# Editing a minibinder against a core-binding domain protein

The target was a core-binding (CB) domain-containing protein from Actinomycetes, possibly a single domain of it.

Target sequence: MDWTRAGLTEAGFVGFVRFTALPETPVPAGAGVYVILRTNNEPPRFRHRSPAGCFKGKDPSVTDAELADAWLAHALVLYIGKAGIGSTGRRGLRKRLDEYRRHGAGEPVGHWGGRYIWQLEGSDQFLVAWKGIHGQDPESVEAELITDFVETHGARPFANRKAGRSVARRARHRAS

Starting minibinder, 76 residues: SYEAFVAYLLSLEALDDDIKDIIAEFRGKPSGREFFQRLYAAFQSGDEADFEDLERDYEDDPDKHRVFFAVREALA

Predicted structure:
């Protein structure tokens, strides 16, 4: 797929709202996948300390060297995530994205994955987009998206520190 | 066996219902089997390096990451 806002829209992603708008946005309660996008192509500026919460007493901050090492200059998508619904159906996109927003706001909640984005200046302007998943395992869909991203960009998204475990299958020639 | 391990975890009063909801969701999934097999093996070895590797490998999965800490605390 094209890893642009237009390509994501064609793939069924919706929303494209700032984190701060999420509480007022009707995010689905069901299972799905989500992405974080930056809104410009300027070179990154890294905050020295993360504003995110200290989950389990752990400082979320990472070094400038680690941030620079992860950075992908050509990628607009910074993170790919998933939300399962849980055995009781009470977890989903709404709860997961609320946890992500709250962690970035300094609450010590459990959304450690994707925390690198909070050390980017301008993170308050990033867009959140999601895609509801029905009848499929969100973990498998996320893994396929990460595989496609790696085939396109040659590396994981900036804030995805571990790739999905799905097998990379074939040719990396998606741009034609 | 890891199946017995998972059943044991679901029986623990020390784990809250949100954690058990996550554990139950993963029970029938291949990625859940891998995670719990590794967690079980780490407790069998007692090797802190195995726990550190497991924490690092799943840090991008909020559900498994939270379960990792909750189980370690409950069985400490």
């Amino acid at each position: 797929m094209d890893w642009t806002r237009a390509g994501l829209t064609e793939a069924g992603f919706v929303g494209f709202v700032r984190f701060t708008a999420l509480p007022e946005t009707p995010v689905p309660a069901g299972a799905g996948v989500y992405v974080i996008l930056r809104t410009n192509n300027e070179p990154p500026r890294f905050r020295h300390r993360s504003p995110a919460g200290c989950f389990k007493g752990k400082d979320p901050s990472v070094t400038d060297a680690e941030l620079a090492d992860a950075w992908l200059a050509h990628a607009l998508v910074l993170y790919i995530g998933k939300a399962g619904i849980g055995s009781t159906g009470r977890r989903g996109l709404r709860k997961r994205l609320d946890e992500y927003r709250r962690h970035g706001a300094g609450e010590p909640v459990g959304h450690w994955g994707g925390r690198y984005i909070w050390q980017l200046e301008g993170s308050d302007q990033f867009l959140v987009a999601w895609k509801g998943i029905h009848g499929q395992d969100p973990e498998s869909v996320e893994a396929e998206l990460i595989t496609d991203f790696v085939e396109t960009h040659g590396a994981r998204p900036f804030a995805n520190r571990k790739a999905g475990r799905s097998v990379a299958r074939r040719a990396r020639h998606r741009a034609s | 066996s890891y199946e017995a391990f998972v059943a044991y975890l679901l029986s623990l009063e020390a784990l809250d219902d949100d954690i058990k909801d996550i554990i139950a969701e993963f029970r029938g999934k291949p990625s859940g089997r891998e995670f719990f097999q590794r967690l079980y093996a780490a407790f069998q070895s007692g090797d802190e390096a195995d726990f550190e590797d497991l924490e690092r490998d799943y840090e991008d999965d909020p559900d498994k990451h939270r379960v990792f800490f909750a189980v370690r605390e409950a069985l400490a």

The target's site was rich in positive charge, including Lys82, Arg91, Arg96 and Arg115. Its loops also offered exposed backbone from Gly84 to Thr88 and the aromatic rings of Phe55 and Trp112. All structures and binding outcomes here were computed, not measured.

Each design was made from the current lead, initially the starting minibinder, and compared with it. All edits were in the binder.

## Design 1: K64A/F69A/E73Q

Once K64A/F69A/E73Q was made, the predicted interaction was severely undermined. In the binder's helix 5, Lys64 and Glu73 had formed salt bridges with target Glu139 and Lys56, while Phe69 had rested against target Phe55 and Lys56. The variant could not be placed reliably, perhaps because it gave up both charges and the ring together.

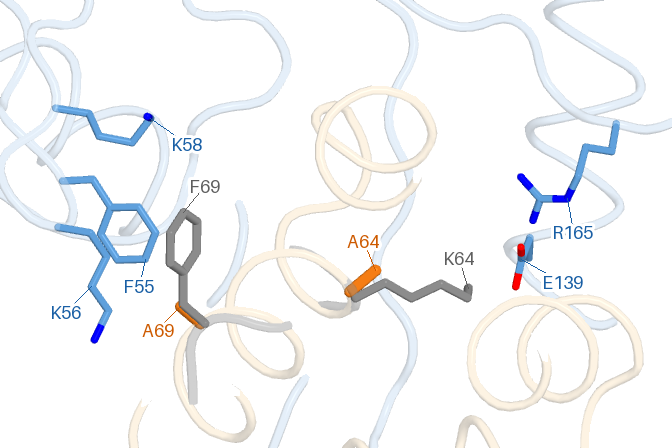
F69A and K64A, laid onto the earlier design's pose, with old side chains gray, new ones orange, and target residues including Phe55, Lys56 and Glu139 blue. Only one of the repeated predictions is pictured each time, with dashes for its possible hydrogen bonds; the text counts only contacts that most of the models share.

## Design 2: K29L/Y40L/H65F

The K29L/Y40L/H65F variant was predicted to bind about as well as the current lead, which was kept. Binder Phe65 retained histidine's contacts with target Phe55 and Trp112 and also reached Lys58. Binder Leu29 gave up a salt bridge to target Asp137, and position 40 made no lasting contact. The edits may have mattered little, or offset one another.

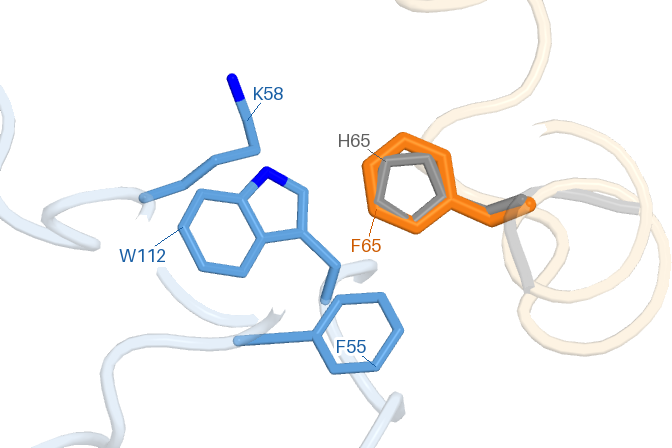
H65F beside target Phe55, Lys58 and Trp112.

## Design 3: S31D/E59W/D60E/H65V

The predicted change in binding for S31D/E59W/D60E/H65V was a large decrease. Binder Glu59, in helix 4, had paired with target Arg115, and neighbouring binder Asp60 had hydrogen-bonded to target backbone. S31D put an acid where serine had bonded to target Glu139, and H65V removed a ring from the aromatic patch. With no dependable model of the complex, the cause remained open.

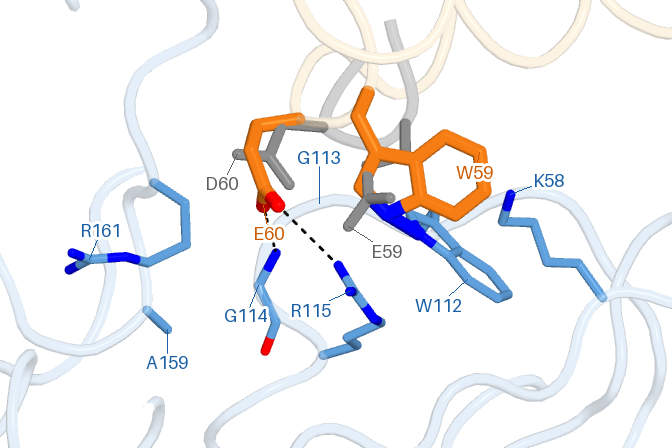
D60E and E59W near target Trp112, Gly113, Arg115 and Arg161.

## Design 4: D57E/H65F/R66M

With D57E/H65F/R66M in place, the modelled interaction was strengthened. The binder's longer Glu57 formed a salt bridge with target Arg165, and Phe65 again met target Phe55, Lys58 and Trp112. Binder Met66 stayed against target Gly110 but lost arginine's bridge to Glu99. Shedding positive charge near a basic site may have helped, although no edit was isolated. This design became the current lead.

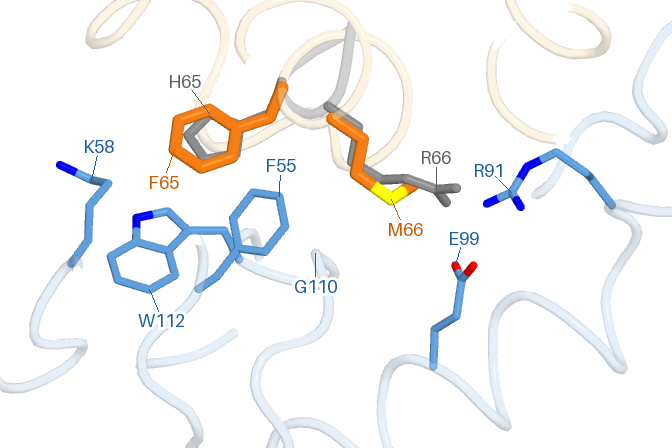
R66M and H65F among target Phe55, Glu99, Gly110 and Trp112.

## Design 5: K29S/P62A/M66I

Against the current lead, K29S/P62A/M66I was expected to bind more weakly. Binder Ser29 lost the bridge to target Asp137, Ala62 touched target Arg96 instead of His111, and Ile66 added contact with target Phe55. Design 2 had tolerated losing that bridge, so suspicion fell on helix 5, where a rigid proline was removed and a flexible methionine became branched.

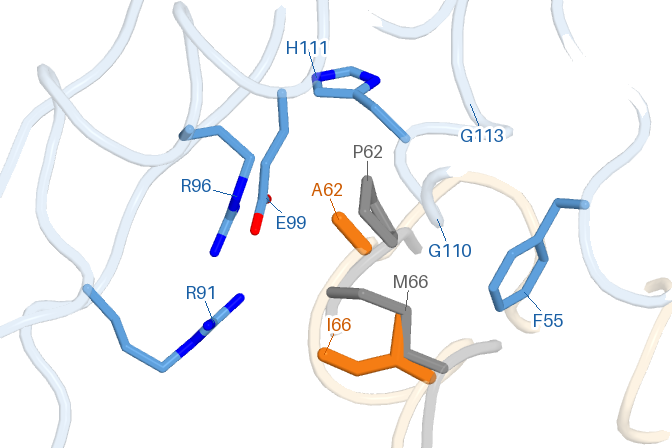
M66I and P62A near target Phe55, Arg96, Gly110 and His111.

## Design 6: D50E/D53E/E59R

For D50E/D53E/E59R, computed binding decreased. Binder Glu59 had leaned on target Trp112, shared a backbone hydrogen bond with Gly113 and paired with Arg115. Its replacement lost these contacts and set a positive charge beside target Arg115, a plausible source of repulsion. Binder Glu53 only grazed target Arg165, which aspartate had packed against, and position 50 stayed out of the interface.

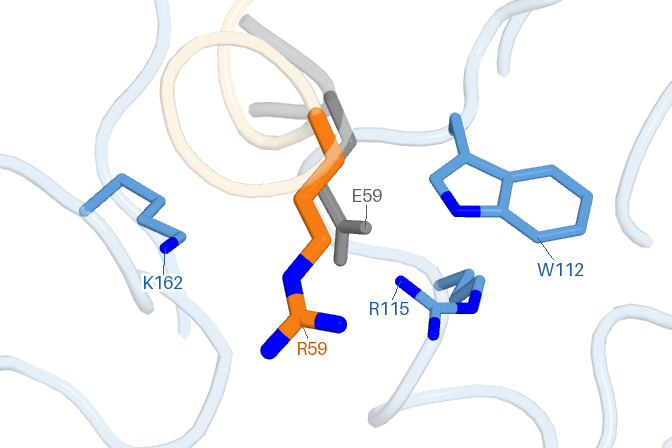
E59R with target Trp112, Arg115 and Lys162.

## Design 7: D21A/E55Y/R56Q/D60N

After D21A/E55Y/R56Q/D60N, the predicted interaction was greatly weakened. Binder Asp21, in helix 2, had hydrogen-bonded to target Ser87 and Thr88. Binder Glu55 and Asp60 had paired with target Lys58 and Arg156, whereas binder Arg56 had made little contact. No convincing complex emerged, plausibly because several acids facing a basic surface were removed at once.

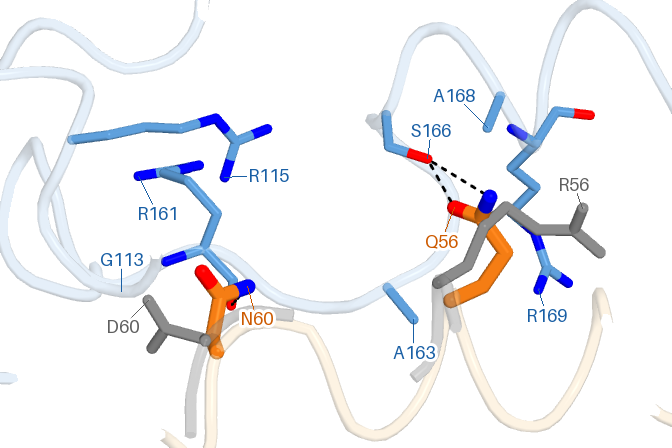
D60N and R56Q near target Arg115, Arg161 and Ala163.

## Design 8: A24T/R38W/E59T

The A24T/R38W/E59T variant was modelled as binding less tightly than the current lead. Binder Thr24 settled against target Ser87, and Trp38 reached target Arg169 and His173. Binder Thr59 still touched target Trp112 but lost the links to Gly113 and Arg115. The added contacts apparently could not make up for the lost polar ones.

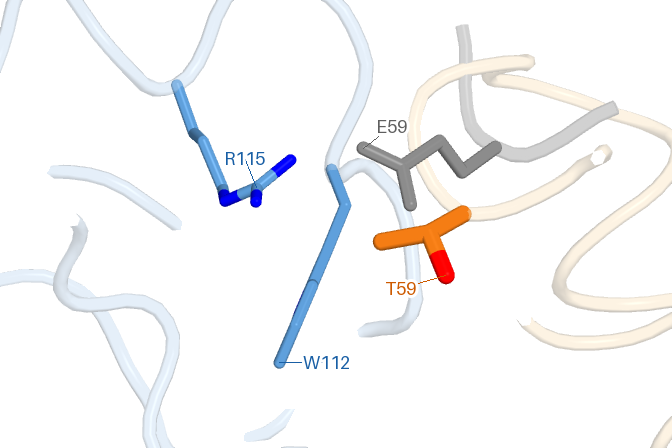
E59T beside target Trp112 and Arg115.

## Design 9: E25F/R38Y/K64R

The computed effect of E25F/R38Y/K64R was a drop in binding. Binder Glu25 had hydrogen-bonded to the backbone of target Ile85 and Gly86. Phenylalanine covered that loop without bonding to it, which may explain the drop. Binder Tyr38 engaged target Arg169 and His173, while binder Arg64 kept the bridge to target Glu139 but approached positive Lys82 and Arg165.

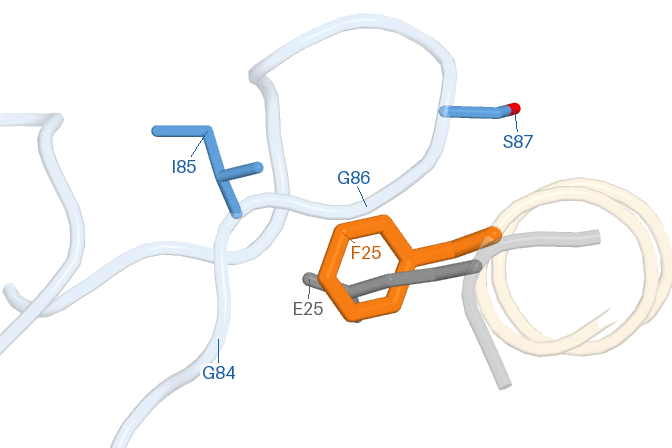
E25F along target Gly84, Ile85, Gly86 and Ser87.

## Design 10: R56A/F69A/E73D

Once R56A/F69A/E73D was introduced, the predicted interaction grew stronger. Binder Ala69, though small, lay against target Phe55 and Lys56, and Asp73 touched target Lys56 without the former salt bridge. Binder Ala56 remained marginal to the interface. These contacts did not readily explain the gain, though removing another positive charge may have helped. This design became the current lead.

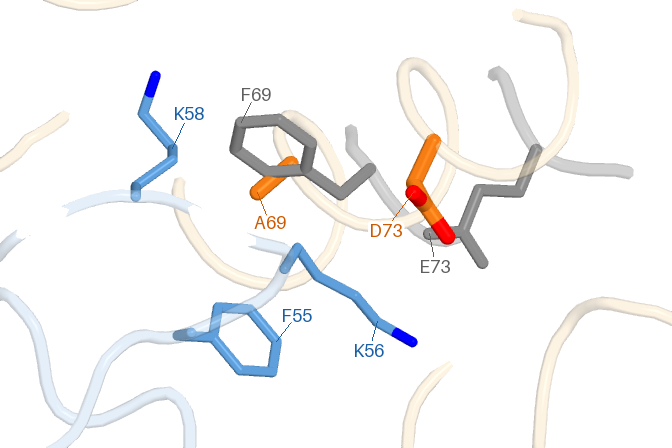
F69A and E73D facing target Phe55, Lys56 and Lys58.

## Design 11: E25D/F43V/M66Q

Compared with the current lead, E25D/F43V/M66Q was predicted to bind far more weakly. The binder's shorter Asp25 no longer bonded to the backbone of target Ile85 and Gly86, suggesting that reach mattered as well as charge. Binder Gln66 gained a hydrogen bond to target Glu99 but put a polar side chain against Phe55. Position 43 made no steady contact, though shrinking it could have disturbed the binder's fold.

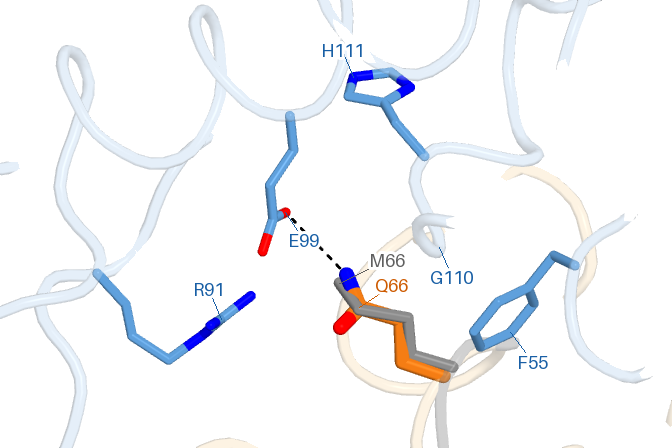
M66Q among target Phe55, Glu99 and Gly110.

## Design 12: S11T/E34R/K64R/R72K

For S11T/E34R/K64R/R72K, predicted binding increased. Of these binder residues, only Arg64 consistently met the target, preserving the bridge to Glu139 while lying near Lys82. Elsewhere, binder Glu55 gained packing against target Lys58. The contacts offered no clear explanation, and K64R had also appeared in the weaker Design 9. All four edits were carried into the current lead.

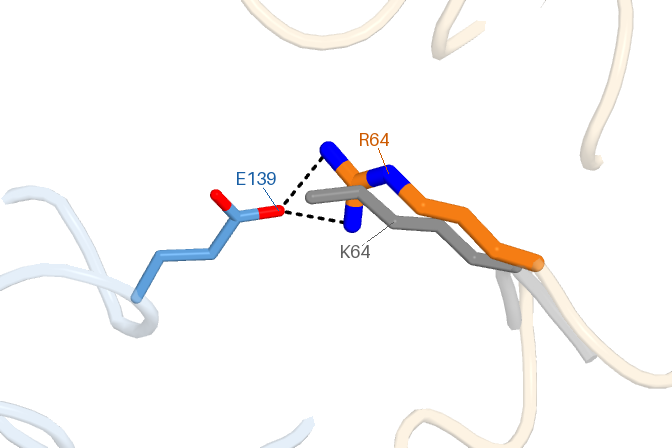
K64R beside target Glu139.

## Design 13: D21H/D53E/E59D/M66Y

With D21H/D53E/E59D/M66Y, the modelled interaction was badly undermined. The edits disturbed binder Asp21's hydrogen-bonding site at target Ser87 and Thr88, resized the acids paired with target Arg170 and Arg115, and added bulk beside target Gly110. Any of these could have hurt, but the variant's placement was too uncertain to tell.

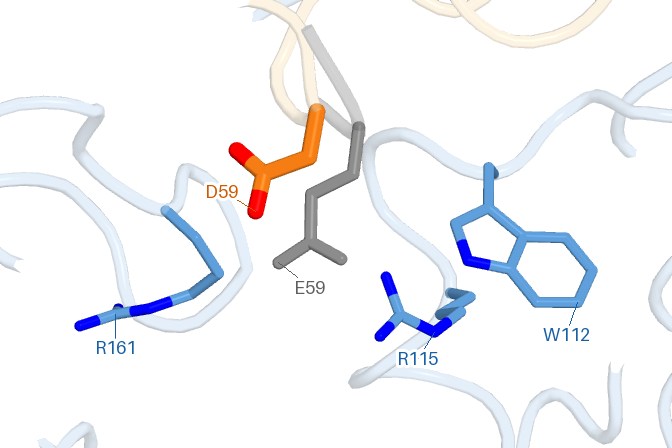
E59D, laid onto the earlier design's pose, with target Trp112, Arg115 and Arg161.

## Design 14: I22Q/E55Q/P62N

The I22Q/E55Q/P62N variant was expected to bind more loosely than the current lead. Binder Asn62 made new hydrogen bonds to target Tyr79, His111 and nearby backbone, but binder Glu59 and Asp60 lost theirs to target Gly113 and Arg161. Binder Gln22 only brushed target Arg91, where isoleucine had packed, and Gln55 traded a salt bridge with target Lys58 for a hydrogen bond. The new bonds seemingly did not repay these losses.

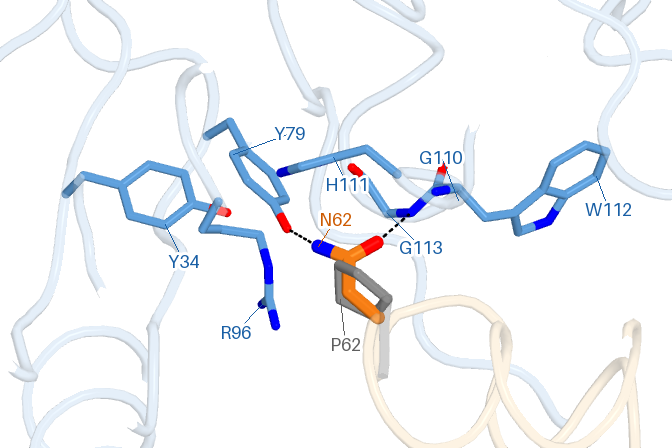
P62N among target Tyr79, His111, Trp112 and Gly113.

## Design 15: K29I/D53N/E59D/R64E

The predicted result of K29I/D53N/E59D/R64E was a steep fall in binding, with no trustworthy bound arrangement. Binder Lys29 had made little contact, but D53N neutralized the partner of target Arg170, E59D shortened that of target Arg115, and R64E reversed the charge facing target Glu139. Disrupted charge pairing was a likely cause.

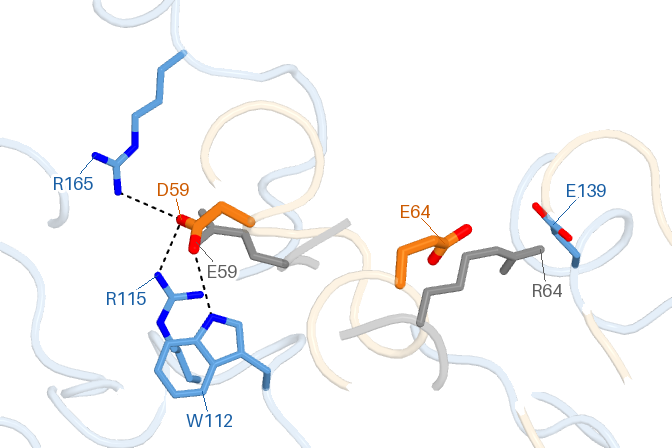
E59D and R64E near target Trp112, Arg115, Glu139 and Arg165.

## The best design

Design 12 was the overall best, combining the edits of Designs 4, 10 and 12. It was predicted to bind far better than the starting minibinder, through a confidently modelled interface.

Final sequence: SYEAFVAYLLTLEALDDDIKDIIAEFRGKPSGRRFFQRLYAAFQSGDEADFEDLEAEYEDDPDRFMVFAAVKDALA

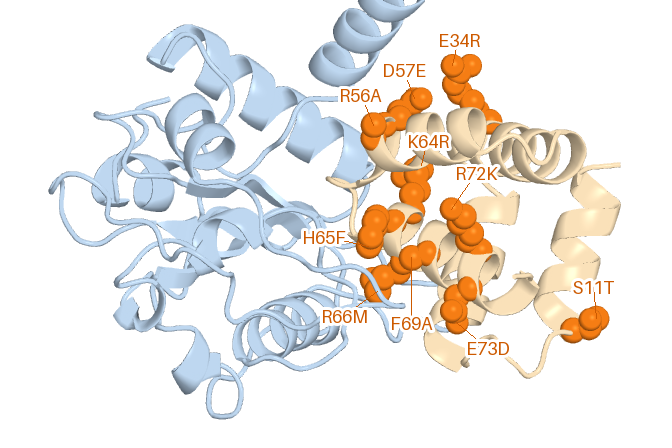
The whole final complex, with the target pale blue, the binder pale orange and side chains that differ from the start as orange spheres.

## What this target wants from a binder

Because edits always came in groups, these preferences are inferences. The predictions favored acids of the right length: binder Asp21 and Glu25 at the target's Gly86 to Thr88 loop, Glu59 at target Gly113 and Arg115, and Asp60 at the backbone of target Arg161. Binder Asp18, Asp53, Glu55, Asp61 and Asp63 paired with the surrounding basic residues.

In the binder's helix 5, they favored Pro62 against target His111, a positive residue at 64 opposite target Glu139, and nonpolar Phe65 and Met66 around target Phe55. Neither a ring at binder position 69 nor a salt bridge from 73 was required.

The predictions argued against replacing binder Asp21, Glu25, Glu59, Asp60 or Pro62, removing the positive charge at 64, or putting isoleucine, glutamine or tyrosine at 66. Every design with such an edit was predicted to bind worse, even when it gained other contacts.